# An antibody Fv against a cytoplasmic protein from Pirellulaceae

Target sequence: MIVPHMQLRPSTLRAIVLEFVTRDGTDHSIVETRVGQILAQLSAELVELDFDDASQSCNIVLKSHR

Starting Fv: VH: QVQLVQSGAEVKKPGSSVKVSCKASGGTFSNLGISWVRQAPGQGLEWMGGIISVLGTINYAQKFQGRVTITADESTSTAYMELSSLRSEDTAVYYCARQDTEWYAFDFWGQGTLVTVSS VL: DIQMTQSPSSLSASVGDRVTITCRASQSSSFFLNWYQQKPGKAPKLLIYALDDLASGVPSRFSGSGSGTDFTLTISSLQPEDFATYYCQQWYKLKYTFGQGTKVEIK

Predicted starting complex, target first:
Amino acid sequence: MIVPHMQLRPSTLRAIVLEFVTRDGTDHSIVETRVGQILAQLSAELVELDFDDASQSCNIVLKSHR
Amino acid sequence: QVQLVQSGAEVKKPGSSVKVSCKASGGTFSNLGISWVRQAPGQGLEWMGGIISVLGTINYAQKFQGRVTITADESTSTAYMELSSLRSEDTAVYYCARQDTEWYAFDFWGQGTLVTVSS
Amino acid sequence: DIQMTQSPSSLSASVGDRVTITCRASQSSSFFLNWYQQKPGKAPKLLIYALDDLASGVPSRFSGSGSGTDFTLTISSLQPEDFATYYCQQWYKLKYTFGQGTKVEIK
């Protein structure tokens, strides 16, 4: 399920992106860089948020062309 | 502490070009995201263009597309803005500003460079 | 390119007043809206980023709010050092747009 990131509060969006970046044990020294990169990709509409009901988690996925 | 130091004031004739430099110094940068903003006397701020280094893109405001060229030299931590085909209405203070790495707001600004275009 | 319209263009106020400045965007993403303060002869200074987060060293009398296309900067109790020009800014699709500015003057 696509989540419209433009409708989220900034703190909520950042929390989602941070959880995604740290989900697999990402090195803490690059966490802020990865968060910033994903936020720029979201702003550029290169990626989107996809909520997976089965895992109850959000993923950052390439934006599909429609 | 991050500092952005710009090149000195310039006086130019109509039809010529100007190239302003912006050197990042002090503190440590992990990437160089720089935007250029101008302000004509008594007027507001106007974004001209900038580099989003983490994406490797350079973007320009529509108004300046075709007249402005923004480049960077990562080995010297210096960004450049060149404005061509100068006119008197291009008389302004030109600022460089660093983009915050999380939300891309302009958290540090250069001191400004006055460019005067007159015959 | 997105357009940003501030109102008012200028206002006069006294120390202690509550000041409200509004900004309207032609399209919006609220989490990339910023506010800057500029005093004469100086470079702008970041005041608020990401809609409502205070930049380092900015007093708590400053606050940001809004959603959609309508955004507000509020100064809860104006101080002598707050007489300046204020600009909103949006970052949308990798491009920036400033509002035309609001000058806050002493009454």

The site on this Pirellulaceae protein spanned two largely helical stretches, roughly M6 to R14 and E32 to E45. It offered hydrophobic surface at P10, L39 and A40, flanked by the charges of R9, R14 and E45. Antibody residues are marked HC (heavy chain) or LC (light chain) and numbered sequentially along each chain; unmarked residues belong to the target. All structures and binding outcomes here came from computation, and none was measured.

## The central patch and its edges

The first variant combined HC E102→L, HC Y104→M, LC F32→K and LC L94→Q. HC E102 had formed a salt bridge with R14, and HC Y104 had hydrogen-bonded to the G36 backbone and packed on A40. LC F32 had covered L39 and S43, and LC L94 had met A44. Predicted affinity fell relative to the start, and no reliable pose emerged. Losing a charge pair and two aromatic rings together was a plausible cause.

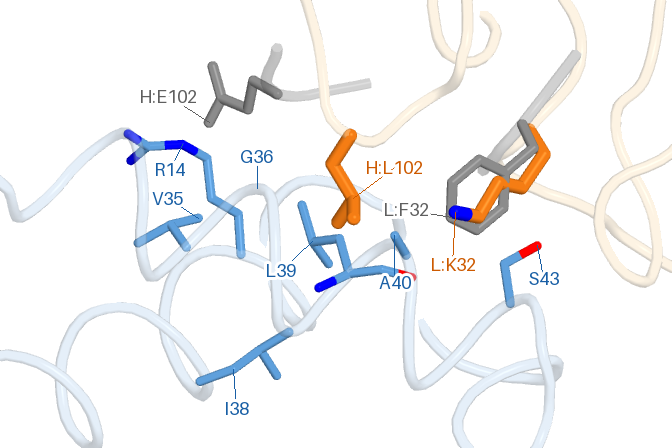
HC E102→L and LC F32→K laid onto the starting pose near R14, L39 and S43, with old side chains gray, new ones orange and target residues blue. Throughout, dashed lines are the polar contacts of just the one model drawn; the text counts only contacts that most of the models share.

Next came HC L55→F at A40, HC T101→S beside G36, LC D52→E at the R9 salt bridge, and LC K93→R, where lysine had contacted S43 and E45. This variant was predicted to bind worse than the start. Its pose was too uncertain to show why, though every charge had been preserved.

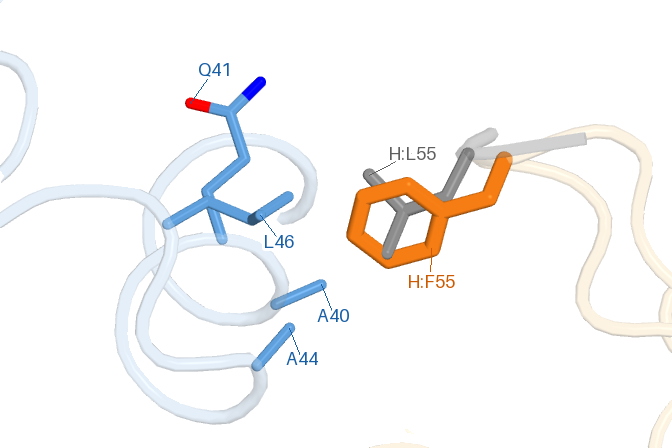
HC L55→F near A40, Q41 and A44.

HC V54→N and HC T101→L changed residues that had grazed Q37 and G36, respectively. They came with LC F31→N, replacing a ring against H5, M6, P10 and L13, and LC F32→Y at L39 and S43. The set was predicted to be advantageous, and all four mutations entered the running best. HC N54 packed on Q37, HC L101 stayed peripheral, and LC Y32 settled against P10 and L13. LC N31 hydrogen-bonded to the L8 backbone, suggesting that a small amide suited the exposed main chain there.

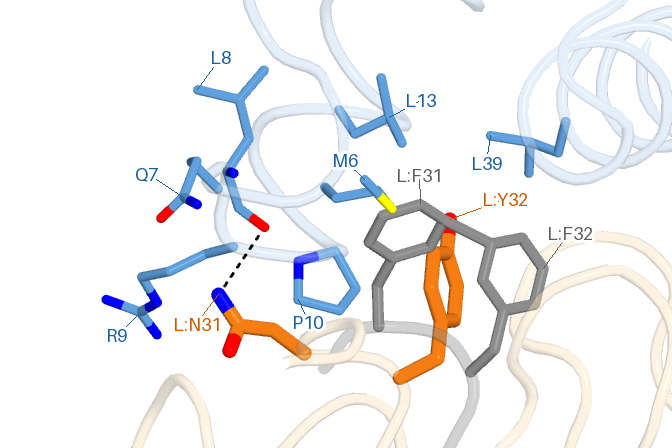
LC F31→N and LC F32→Y near L8, P10 and L13.

The following variant carried HC Y104→F, LC S29→G and LC D52→E. The tyrosine had bonded to the G36 backbone and packed on L39, the serine had brushed M6, and the aspartate had paired with R9. Predicted affinity rose sharply, making this the running best. HC F104 lay against L39 and A40, LC G29 remained marginal, and LC E52 kept the salt bridge. Shedding the hydroxyl may have let the ring sit better on this hydrophobic patch, although the three mutations were not tested separately.

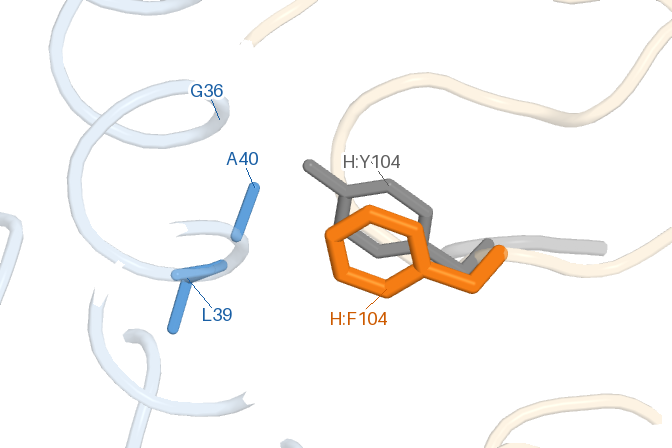
HC Y104→F beside G36, L39 and A40.

## Around M6, S43 and R14

HC L101→Y, LC Y92→F and LC L94→F placed new rings where the old residues had skimmed G36, packed on M6, and contacted S43 and A44, respectively. The combination was predicted to be highly damaging. No dependable pose was obtained, so crowding by the two enlarged side chains remained a guess.

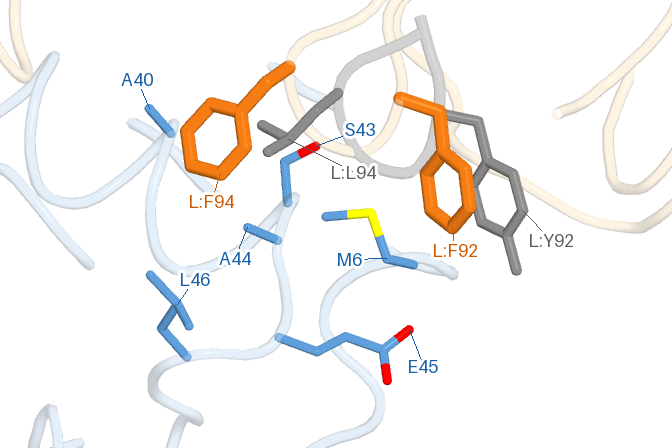
LC L94→F and LC Y92→F near M6, S43 and A44.

HC E102→R reversed a charge that had paired with R14 while lying close to E32. Alongside it, LC N31→T altered a residue bonded to the Q7 and L8 backbone, and LC Y92→W enlarged the ring on M6. Predicted affinity dropped. HC R102 gained a salt bridge with E32 but faced the like charge of R14, perhaps a poor exchange. LC T31 kept a bond to L8 but traded the one to Q7 for a main-chain bond to M6, while LC W92 stayed on M6.

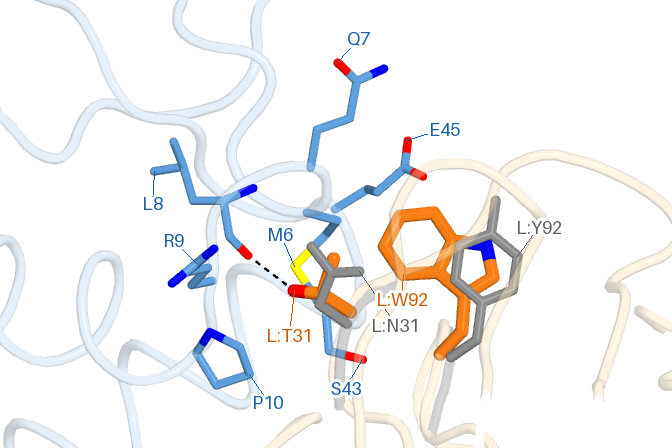
LC N31→T and LC Y92→W near M6, Q7 and L8.

Another variant joined HC N31→D, at a position without steady contact, to HC F104→M on L39 and A40, LC N31→Q at the Q7 and L8 backbone, and LC Y32→R on P10. It was predicted to bind much worse. The pose shifted: HC M104 moved to S43, LC R32 turned to H5 and M6, and LC Q31 lacked the asparagine's backbone bonds. The flexible replacements probably located the helices less well than the rings had.

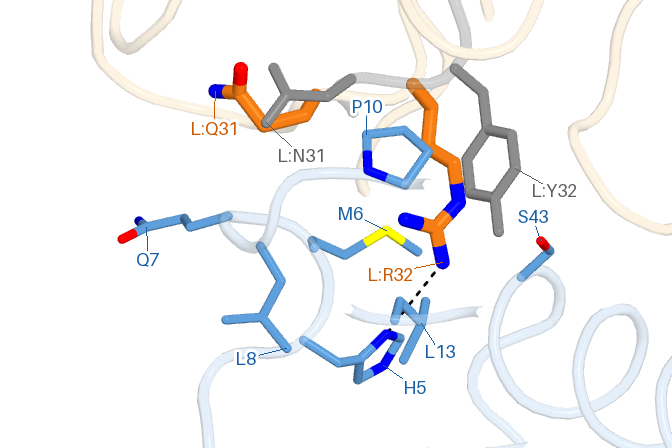
LC N31→Q and LC Y32→R near H5, M6, L8 and P10.

HC E102→Q neutralized the partner of R14, while HC F104→L and LC Y32→I removed the rings on L39 and A40 and on P10. LC L51→Y enlarged a residue that had hardly reached R9. Predicted affinity fell steeply, with no trustworthy pose. Hydrophobicity alone may not have replaced flat aromatic surfaces, though the lost charge could also have mattered.

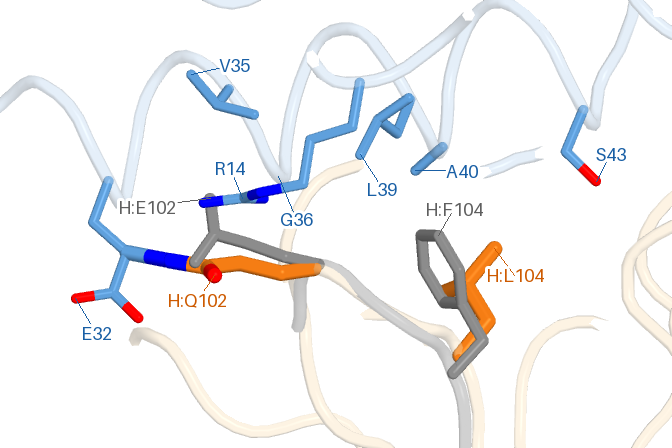
HC E102→Q and HC F104→L near R14, E32, L39 and A40.

## The light-chain loops

LC G29→N and LC S30→T changed two residues at the fringe of M6. They were combined with LC Y32→F on P10 and LC L94→I at S43 and A44. The variant was predicted to bind worse than the running best. LC F32 still packed on P10 and added L13, and the other three kept their contacts, so the interface offered no clear explanation.

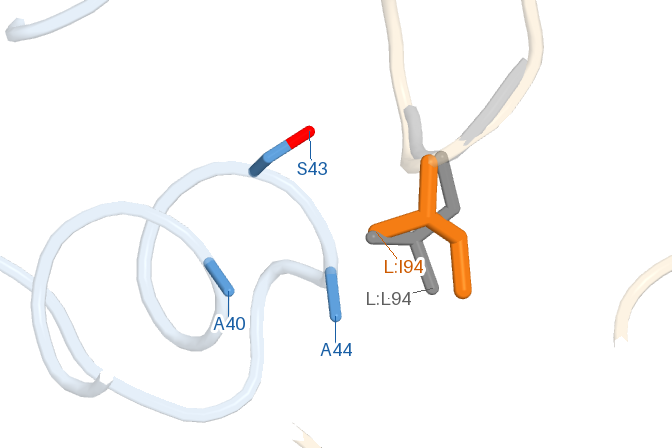
LC L94→I beside A40, S43 and A44.

HC N54→L and LC N31→F replaced two asparagines, the first by then bonded to the G36 backbone and the second to that of Q7 and L8. LC Y32→F on P10 accompanied them. A large fall in affinity was predicted, and the pose was unresolved. None of the new side chains could form hydrogen bonds, which likely hurt where the target presented polar main chain.

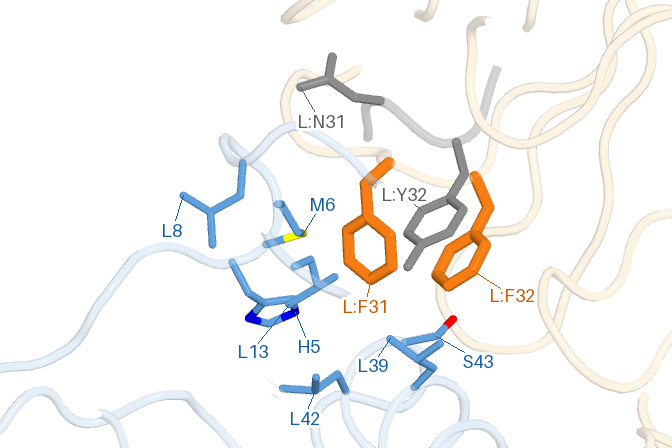
LC N31→F and LC Y32→F near M6, L8 and L13.

LC Y32→S and LC A50→L resized two residues packed on P10. With them came LC L51→F near R9 and LC K93→R, where lysine had bonded to S43 and formed a salt bridge with E45. The set was predicted to be severely damaging and gave no credible pose. Shrinking one neighbor of P10 while enlarging another may have spoiled the fit around the proline.

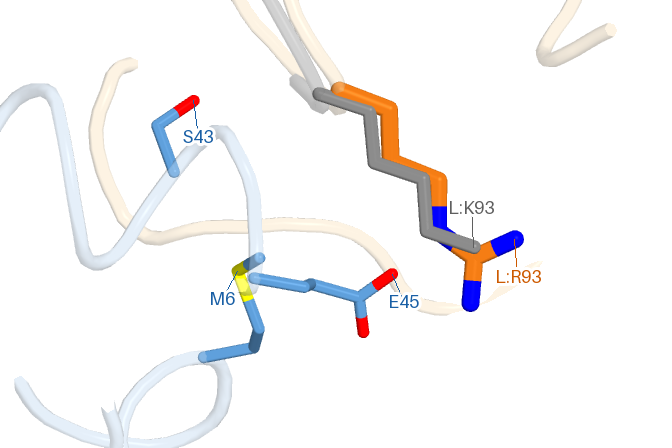
LC K93→R laid onto the running best's pose near S43 and E45.

LC N31→Y at the Q7 and L8 backbone was tried with LC L51→S at the edge of R9 and LC L94→T at S43 and A44. Predicted binding was much weaker. In a shifted pose, LC Y31 bonded to M6 and R9, LC S51 lost contact, and LC T94 moved toward E45. HC N54 also left G36 and A40, suggesting that the new bonds came at the expense of the fit elsewhere.

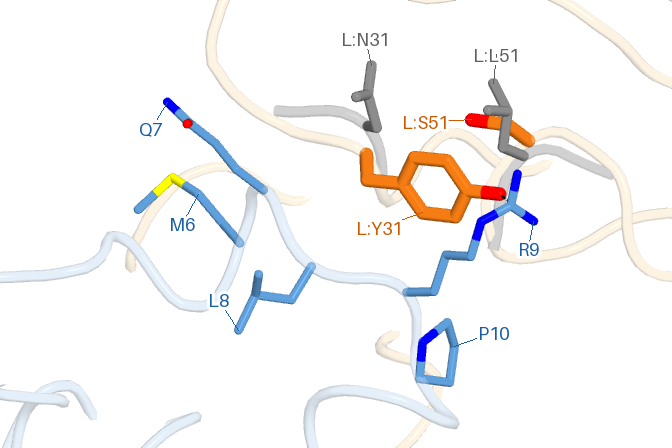
LC N31→Y and LC L51→S near Q7, L8 and R9, with the running best laid onto the variant's pose.

## The heavy-chain loops along the helices

HC L55→I changed the branching of a residue on A40 and Q41. HC F104→H made the ring on L39 and A40 more polar, and LC Y32→I replaced the ring on P10. This variant was predicted to bind far worse, and its placement was uncertain. Histidine was probably a poor match for the hydrophobic patch, but the other mutations could have contributed.

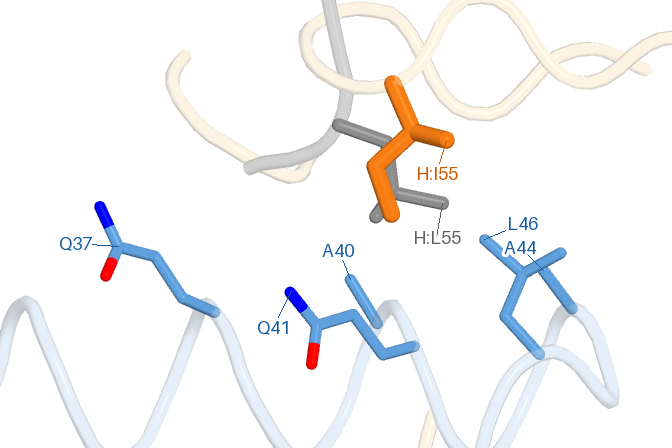
HC L55→I near Q37, A40 and Q41.

HC D100→E and HC L101→S altered residues with no steady contact and a glancing one with G36, respectively. HC W103→Y reduced the ring on P10, S11 and R14. Predicted affinity rose, and all three passed into the running best. HC Y103 retained P10 and R14, while HC E100 and HC S101 remained peripheral. Neighboring HC E102 now packed on R14 and L39 instead of E32, so the loop may have seated its acid more favorably, even as HC N54 lost its bond to G36.

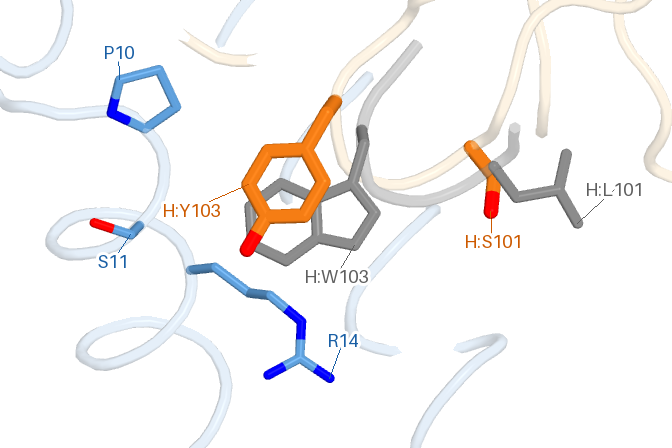
HC W103→Y and HC L101→S, shown with P10, S11 and R14.

HC L55→F at A40 and HC Y103→D at P10 and R14 were then paired with LC N31→F at the Q7 and L8 backbone and LC Y32→F at M6 and P10. Predicted affinity fell heavily, and no pose could be trusted. Aspartate might have complemented R14, but it could not cover P10 as a ring did, and the asparagine's bonding amide was gone too.

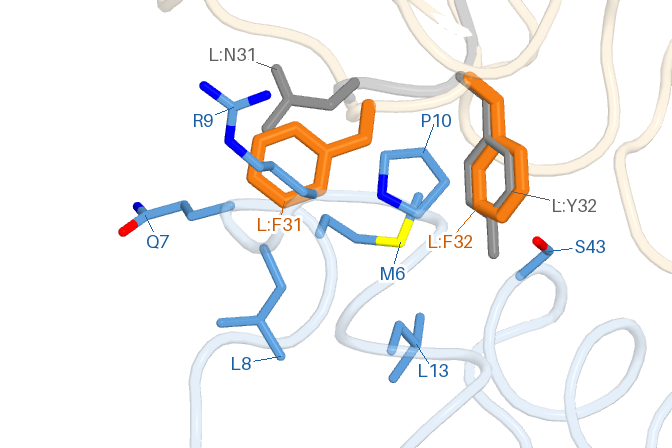
LC N31→F and LC Y32→F laid onto the running best's pose near Q7, L8 and P10.

HC L55→S shrank the residue on A40, HC Y103→F changed the ring on P10 and R14, and HC F104→W enlarged the one on L39 and A40. LC S30→D added a charge near M6. These mutations were predicted to be strongly damaging. Both rings kept their partners and LC D30 bonded to H5, but HC S55 scarcely reached A40. LC N31 also exchanged its bonds to Q7 and L8 for one to M6, so small displacements may have added up.

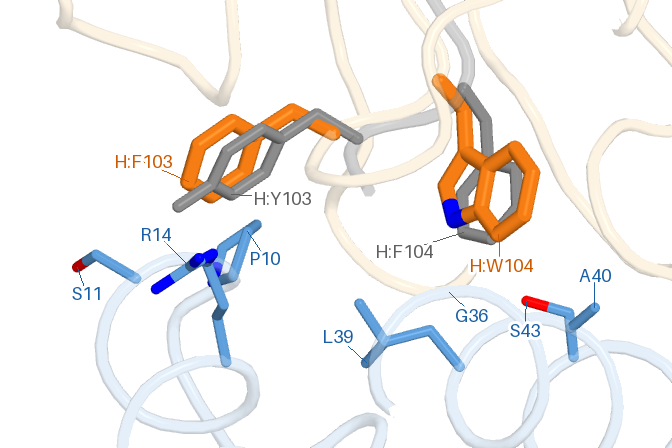
HC F104→W and HC Y103→F near P10, R14, L39 and A40.

## The resulting interface

The best design overall was the variant that introduced HC D100→E, HC L101→S and HC W103→Y, and it was predicted to bind far better than the start, with a confident pose. It also carried HC N54 and HC F104, together with LC G29, LC N31, LC Y32 and LC E52.

Best design: VH: QVQLVQSGAEVKKPGSSVKVSCKASGGTFSNLGISWVRQAPGQGLEWMGGIISNLGTINYAQKFQGRVTITADESTSTAYMELSSLRSEDTAVYYCARQESEYFAFDFWGQGTLVTVSS VL: DIQMTQSPSSLSASVGDRVTITCRASQSGSNYLNWYQQKPGKAPKLLIYALEDLASGVPSRFSGSGSGTDFTLTISSLQPEDFATYYCQQWYKLKYTFGQGTKVEIK

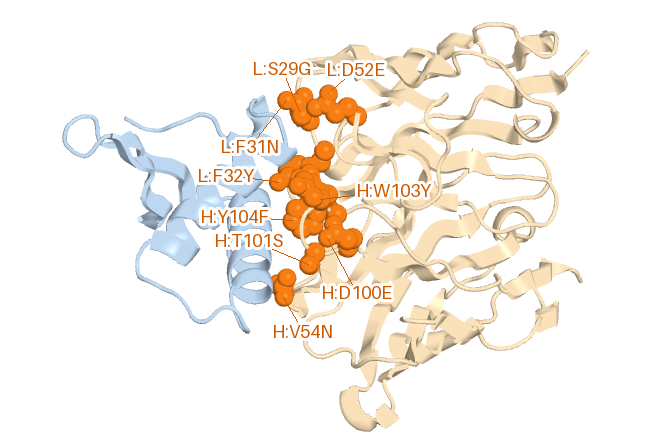
The whole complex, with the target pale blue, the binder pale orange and side chains that differ from the start as orange spheres.

Because mutations always came in groups, preferences at single positions remained inferences. The predictions favored phenylalanine at HC 104 on L39 and A40, supported by leucine at HC 55, and tyrosines at HC 103 and LC 32 around P10, with a small alanine at LC 50. They favored asparagine at LC 31 for the Q7 and L8 backbone, and at HC 54 beside G36 and Q37. Complementary charges framed the site: HC E102 for R14, LC E52 for R9 and LC K93 for E45. LC Y92 covered M6, while LC W91 and LC L94 held the S43 end.

The changes to avoid, by these predictions, were removing or reversing the charge at HC 102, replacing the central rings with aliphatic or charged side chains, substituting LC N31, and reshaping the leucines at HC 55 and LC 94.